# Charge and packing along the helices of a DUF465 protein

The surface covered by the binder was largely helical, with acidic and basic side chains interspersed among exposed leucine, isoleucine and valine, and a short histidine-bearing loop between helices. It belonged to a bacterial DUF465 domain-containing protein. All structures and binding changes described here were predicted by a computational model, not observed in experiments.

Target sequence: MSAAEAQEVKNHLLASDPQFRTLAEQHHQLDDRLHQLIEKHYLSVTEQVEETNLKKKKLALKDQMESILREYARQHSRAS

Starting minibinder, 80 residues: SPEIERILEPMQRITLEQIIIVKKMIKKLEGNEGAEEIVKRLRSIKHALKKILRFLRDNSIFGEDEVEREEIEFDEEEEQ

Computed backbone of the complex, before any changes:
């Protein structure tokens, strides 16, 4: 599946699938916090641990969203 | 563009490797009398590299999770 096709499926799922939308919102919230941490020149030990944990959670959400996207694409590729 | 993303992927790995090197240099030099200015410069370089890595990652659709996993693994080792 091409990058353009993946983006179109992602846009469709954001509009039509509440579960996918919830995952995307959670991913966005984690990404916003990560952005705040990355902008700092110095992180406390607590903030360094937070950054690592946010990266882990963000990657897990990305994996879940990708799984939903690939399953949708498989089902709709076979139908056409 | 999928071709642009394939060019940017190796840059993510190179950028991560640079961050790892700079973090190790800071760790070796911090607390060393006379090294305060170079450590300050190295922290600034690390900060710039982290922002570059974020940029490369943000421009990759379902990009290279392997680089992200390696980053997380390194951070976890460093935190122990």
């Amino acid at each position: 599946m091409s990058a353009a096709e993946a983006q179109e499926v992602k846009n469709h799922l954001l509009a039509s699938d509440p579960q996918f939308r919830t995952l995307a919102e959670q991913h966005h919230q984690l990404d916003d916090r990560l952005h705040q941490l990355i902008e700092k020149h110095y992180l406390s030990v607590t903030e360094q641990v937070e950054e690592t944990n946010l990266k882990k959670k963000k990657l897990a959400l990305k994996d879940q969203m990708e799984s939903i996207l690939r399953e949708y694409a498989r089902q709709h590729s076979r139908a056409s | 563009s999928p071709e642009i993303e394939r060019i940017l992927e190796p840059m993510q790995r190179i950028t991560l490797e640079q961050i790892i090197i700079v973090k190790k240099m800071i760790k070796k030099l911090e607390g060393n009398e006379g090294a305060e200015e170079i450590v300050k410069r190295l922290r600034s370089i690390k900060h710039a590299l982290k922002k570059i890595l974020r940029f490369l990652r943000d421009n990759s659709i379902f990009g290279e999770d392997e680089v992200e996993r390696e980053e997380i693994e390194f951070d976890e080792e460093e935190e122990q």

The binder's second helix ran along the target from D31 to the loop around H41. Its acidic third helix followed the target from V49 to E66, and the loop joining these two binder helices reached target L69. Each round made one or more substitutions in the template, meaning the best design up to that point, and was judged against it.

## The H41 loop and its flanking helices

Round 1 combined H47N in the second helix with E79L near the C terminus, for a large predicted gain. Binder H47 had rested on target E39 and H41 and hydrogen-bonded to the backbone of I38 and E39; asparagine bonded to the backbone of I38 and K40. Binder L79 gave up glutamate's hydrogen bond to target T52 but lay against Q48 and V49, plausibly a better match for the exposed valine. Either substitution could have been responsible, and both entered the template.

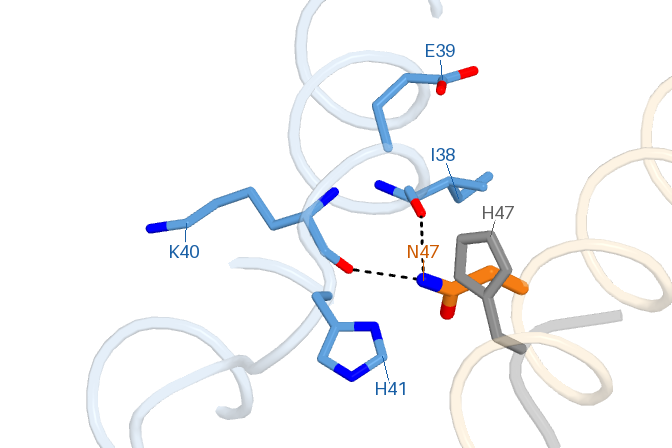
H47N beside target I38, E39, K40 and H41, with the old side chain gray, the new one orange and target residues blue. The close-ups each come from a single predicted structure, whose polar contacts are dashed; the text counts only contacts that most of the models share.

Round 2 made N47V, which was expected to enhance affinity and was carried forward. Valine traded the backbone hydrogen bonds for packing against target E39 and H41, while binder S44 gained a hydrogen bond to H41. A compact nonpolar group apparently suited this spot better than an amide, which must shed water before it can bond.

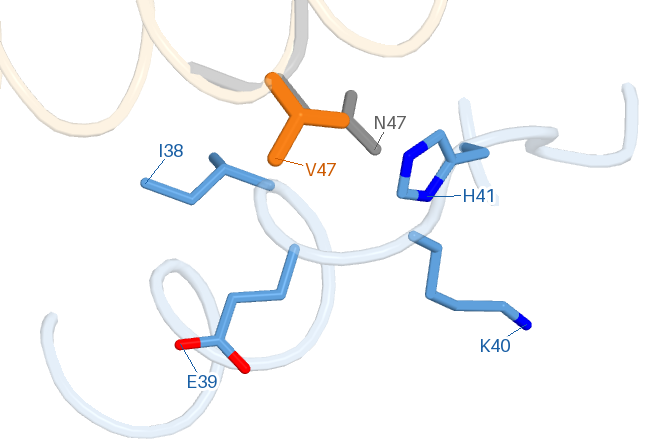
N47V among target residues I38 to H41.

In round 3, R54H in the second helix scored level with the template and was not kept. Arginine's salt bridge to target D31 became a hydrogen bond, and histidine still leaned on target H35 and I38. The two side chains seemed to do much the same job.

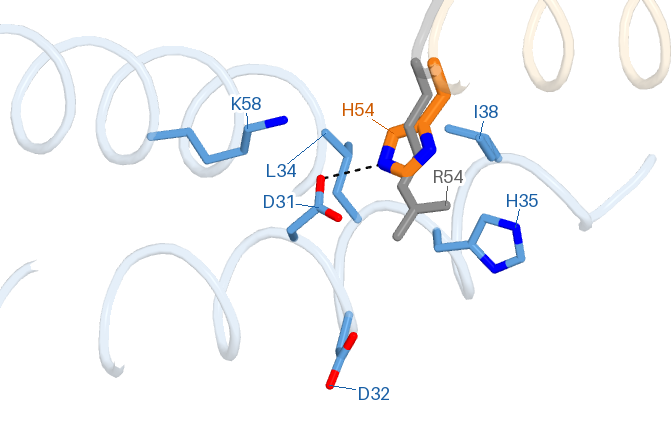
R54H with target D31, H35, I38 and their neighbours.

Round 4 brought together V47L, F62K in the connecting loop and E76Q in the third helix, and scored far below the template. Leucine kept valine's partners, although binder R43 and S44 lost their hold on target H41. Binder F62 had nestled against target K10, E66 and L69, whereas lysine found no lasting partner. Glutamine at 76 touched target T52 and K56 but could not maintain the salt bridge to K56. Any of these changes could have contributed.

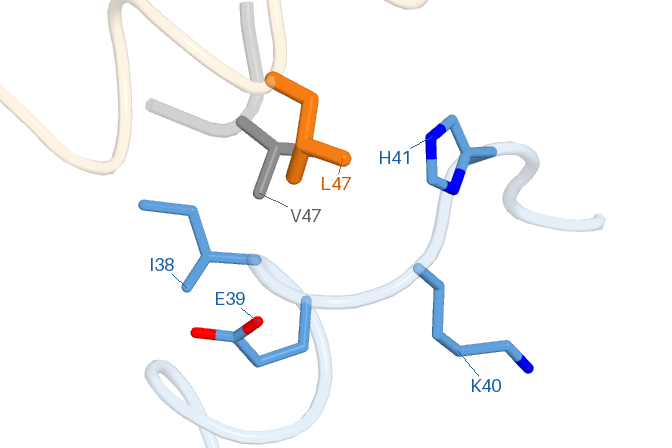
V47L next to target E39 and H41.

The pair R43K and V47I, in round 5, gave a predicted loss. Both new side chains kept their predecessors' partners, target H41 for lysine and E39 and H41 for isoleucine, while binder R54 slipped off target I38. Such similar contacts offered little explanation.

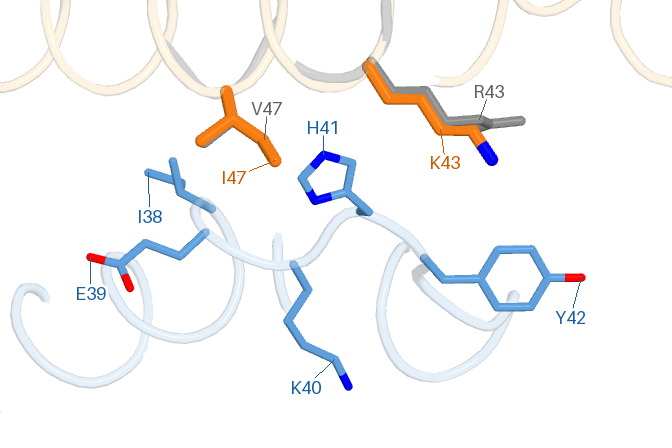
V47I and R43K along target residues I38 to Y42.

## The terminal helices and the charged face around K62

Round 6 tried K46T in the second helix with F62K and G63Y in the loop, a set expected to reduce affinity. Threonine lost a glancing contact with target H41, and tyrosine settled against target K62, which glycine had only brushed. Lysine at binder position 62 again abandoned the patch around target L69, making the missing aromatic ring a likely, though unisolated, cause.

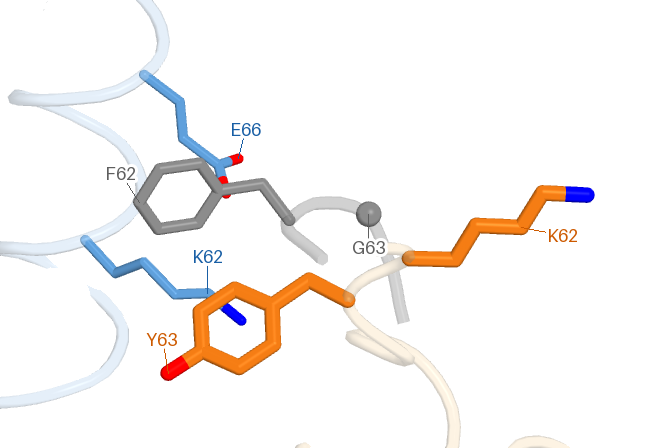
F62K and G63Y near target K62 and E66, with the old binder laid onto the new pose.

Round 7 placed one substitution in each helix, P2D, D58N and D65P, and scored above the template. Unlike the proline before it, binder D2 reached target S2 and the backbone of A3. Binder N58 replaced a like-charge approach to target D31 with a hydrogen bond. Proline at 65 only grazed target L59 and forfeited a salt bridge to K62, but removed an acid from beside target D63 and E66. Binder I61 also gained contact with target A6 and Q7. Relief of repulsion may have helped, although the contributions were not separated. All three substitutions joined the template.

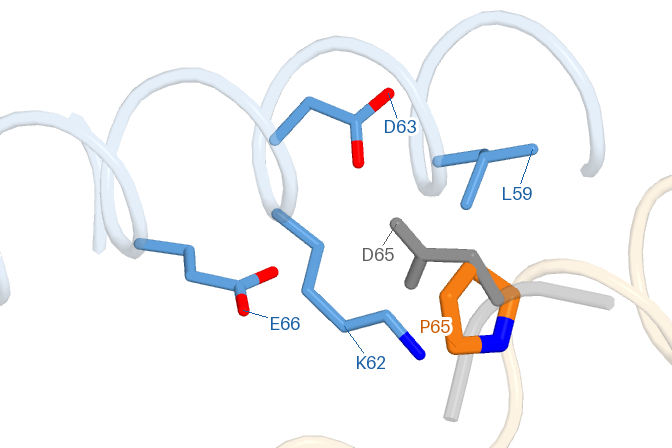
D65P facing target L59, K62, D63 and E66.

In round 8, E71K in the third helix produced a large predicted loss. Glutamate had formed a salt bridge with target K55; lysine stayed against that residue, setting two positive charges together. The bridge from binder E68 to target K62 also disappeared. As a lone substitution, this was good evidence that the model favored an acid opposite target K55.

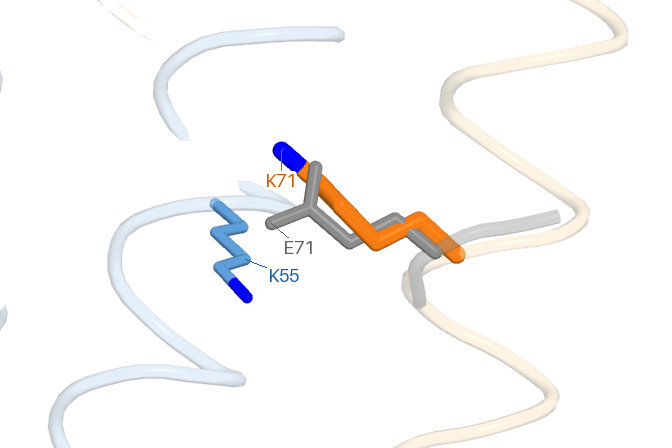
E71K opposite target K55.

## The surroundings of D31 and L69

With R57H, N58D and F62N, round 9 scored far below the template. Histidine, at a previously unengaged position, merely skimmed target K62. Aspartate at 58 gained a salt bridge to target K58 but returned negative charge to the vicinity of D31. Asparagine at 62 kept none of phenylalanine's packing against target A6, E66, L69 and R70. Both repulsion and lost nonpolar contact were plausible causes.

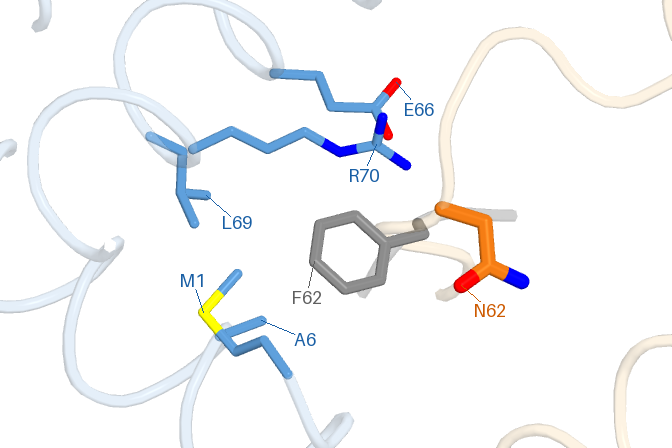
F62N with target M1, A6, E66, L69 and R70.

Round 10 paired R54H with N58E and was expected to reduce affinity. Histidine again hydrogen-bonded to target D31 in place of the salt bridge, while glutamate replaced asparagine's hydrogen bond with a like charge near that same aspartate. Since R54H alone had been neutral on an earlier template, suspicion fell mainly on the added acid.

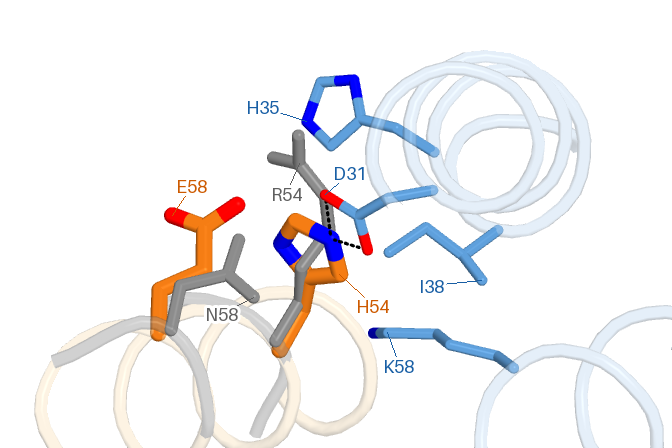
R54H and N58E beside target D31, H35, I38 and K58.

S44A, R57P and F62L made up round 11, a large predicted loss. Alanine could not supply serine's hydrogen bond to target H41, whereas leucine retained all of phenylalanine's partners. Position 57 had no stable contact before or after, but proline can distort a helix. That might explain why binder N58 released target D31 and binder I61 shifted from target A6 and Q7 to M65 and E66.

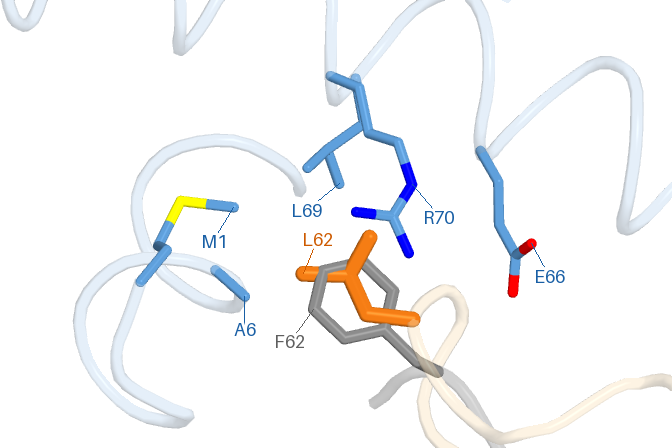
F62L amid target A6, E66, L69 and R70.

Round 12, R54E with P65D, scored below the template. Glutamate at 54 still lay on target H35 and I38 and found a salt bridge to K58, but now confronted D31 with its own charge. Aspartate at 65 likewise recovered the bridge to target K62 while approaching D63 and E66. The new ion pairs apparently did not compensate for placing acids among acids.

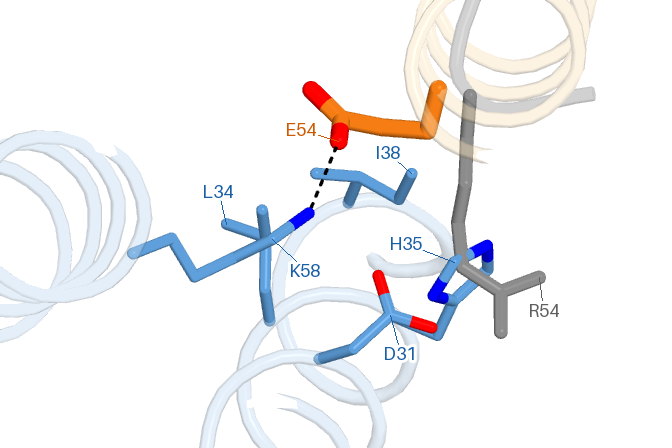
R54E with target D31, L34, H35, I38 and K58.

## Across the two central helices

Round 13 altered the third helix with E68D and I72Q, leaving predicted binding about unchanged and the template in place. The shorter acid still touched target L59 but no longer bridged to K62. Glutamine kept isoleucine's contact with target K56 and lost that with K55. Neither lost interaction appeared essential.

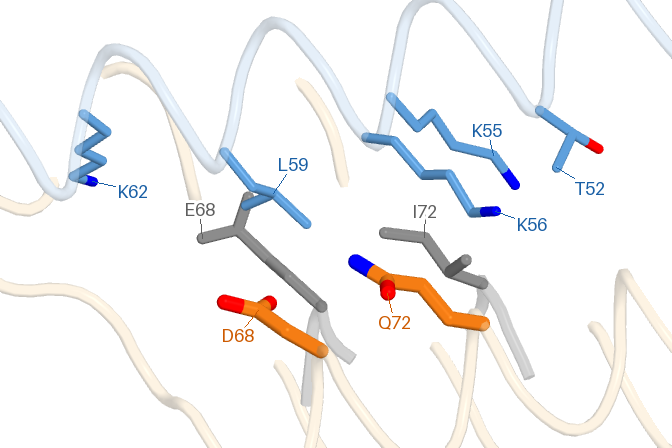
I72Q and E68D along target T52, K55, K56, L59 and K62.

In round 14, R54K and E68A scored on a par with the template and were not adopted. Lysine preserved the salt bridge to target D31 and the packing on H35 and I38, adding L34. Alanine stayed against target L59 without an ion pair to K62, a further sign that this bridge was dispensable.

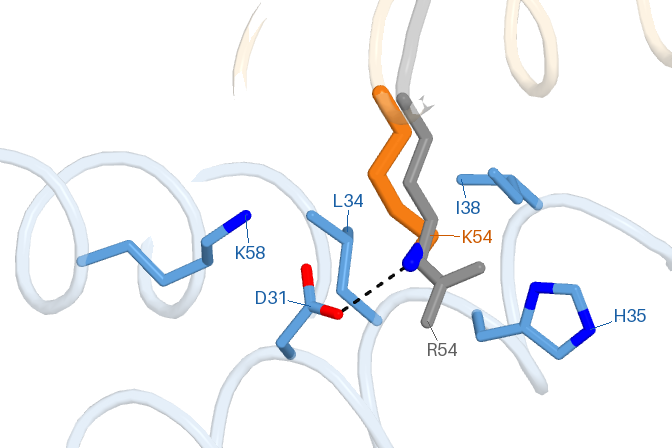
R54K near target D31, L34, H35 and I38.

Round 15 tested N58Y alone and yielded a poorer predicted binder. The hydrogen bond to target D31 vanished, the ring found no settled contact, and binder I61 moved off target A6 and Q7. A small neutral amide seemed to fit here better than a bulky aromatic group.

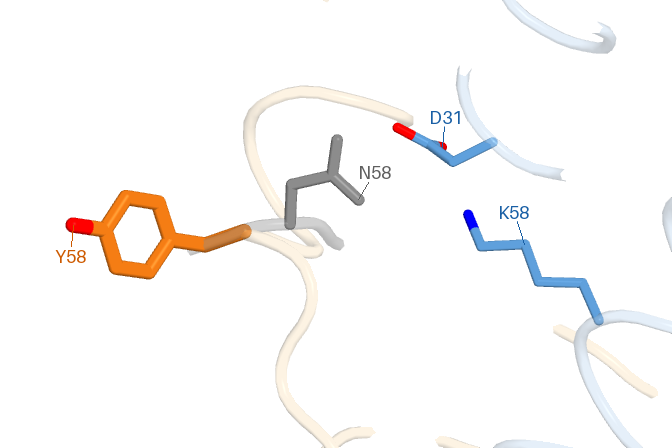
N58Y with target D31 and K58.

Round 16 combined D2Y, N58R and I72Q for a predicted loss. Tyrosine dropped aspartate's contacts with target S2 and A3, and glutamine again left target K55. Arginine, despite its complementary charge, scarcely met target D31, where asparagine had hydrogen-bonded. Because I72Q had been tolerated in round 13, the other two substitutions were the likelier causes.

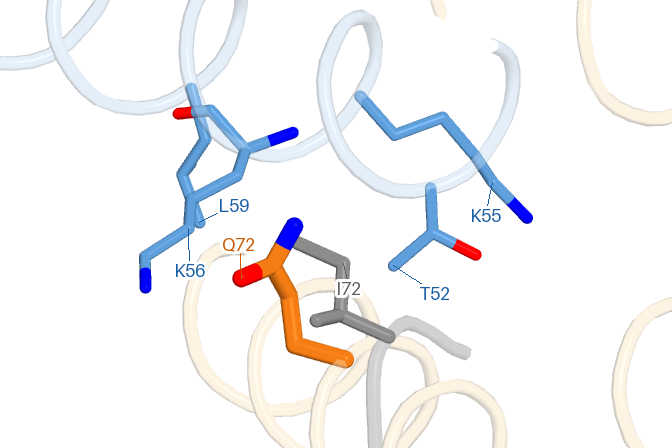
I72Q beside target T52, K55, K56 and L59.

## The nonpolar patches at L69 and I38

In round 17, K51L in the second helix and F62Q in the loop were expected to reduce affinity sharply. In the template, binder K51 had only brushed target I38 and E39, while F62 covered the patch around target L69. The variant could not be placed reliably, so its contacts were unknown, though the outcome resembled that of other variants lacking the phenylalanine.

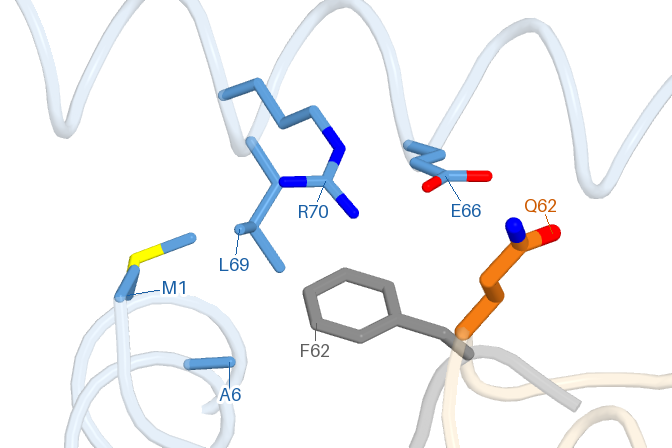
F62Q near target A6, E66, L69 and R70, with the variant laid onto the earlier design's pose.

Round 18 introduced K50Y, K51L and I61V, making a much poorer predicted binder. Binder K50 had lain across target I38 and paired with E51, and binder I61 had contacted target A3, A6, Q7 and K10. Tyrosine cannot make that salt bridge and valine offers less surface, but the binding geometry was again too uncertain to interpret. K51L, shared with the previous round, could also have been at fault.

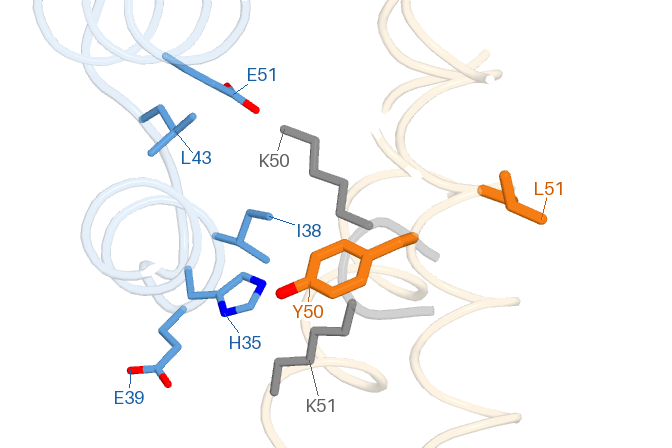
K50Y and K51L with target H35, I38, E39, L43 and E51.

Round 19 coupled R54H with E70L in the third helix and scored below the template. Histidine once more exchanged the salt bridge to target D31 for a hydrogen bond, and position 70 had no persistent partner in either form. Elsewhere, binder D2, I61 and F62 lost interactions with target A3, K10 and L69, respectively. The contacts at the substituted positions did not account for the result.

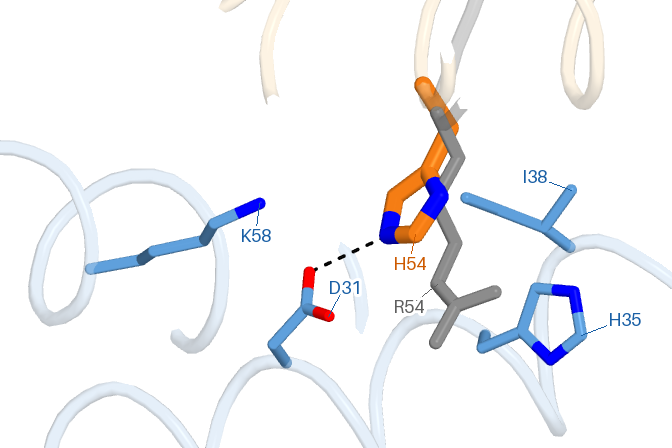
R54H facing target D31, H35, I38 and K58.

## The interface as a whole

The best design was the template established in round 7. It carried P2D, H47V, D58N, D65P and E79L, and showed a large predicted gain over the start.

Its sequence: SDEIERILEPMQRITLEQIIIVKKMIKKLEGNEGAEEIVKRLRSIKVALKKILRFLRNNSIFGEPEVEREEIEFDEEELQ

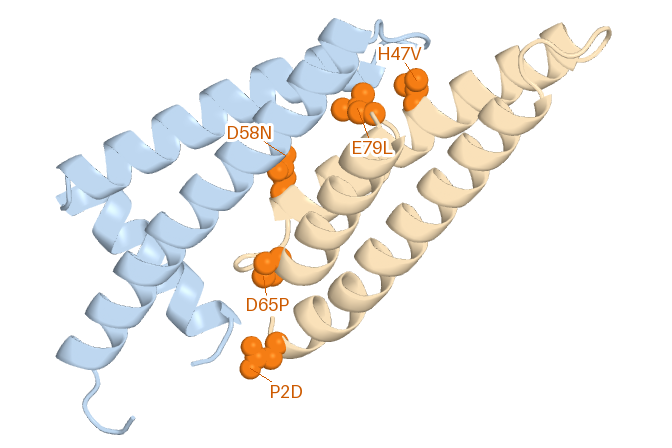
The whole final complex, with the target pale blue, the binder pale orange and side chains that differ from the start as orange spheres.

Along the binder's second helix, the predictions favored a compact valine at 47 against target E39 and H41, and a small neutral hydrogen-bonding residue at 58 beside target D31. Position 54 accepted arginine, lysine or, as a lone substitution, histidine, each of which engaged D31 while covering target H35 and I38. On the third helix, the clearest preference was for glutamate at 71 opposite target K55, whereas 68 and 72 tolerated change.

Other preferences rested on combined substitutions and were less certain. Every variant lacking binder F62 scored lower, suggesting that the patch around target L69 suited an aromatic ring. The favored design also kept S44, K50 and I61, reached the target's N terminus with D2, and laid L79 on target V49.

The predictions argued most directly against a positive charge at binder position 71 and a bulky ring at 58. More tentatively, they disfavored acids at 54, 58 and 65, polar residues at 62, side chains larger than valine at 47, and proline at 57 in the second helix.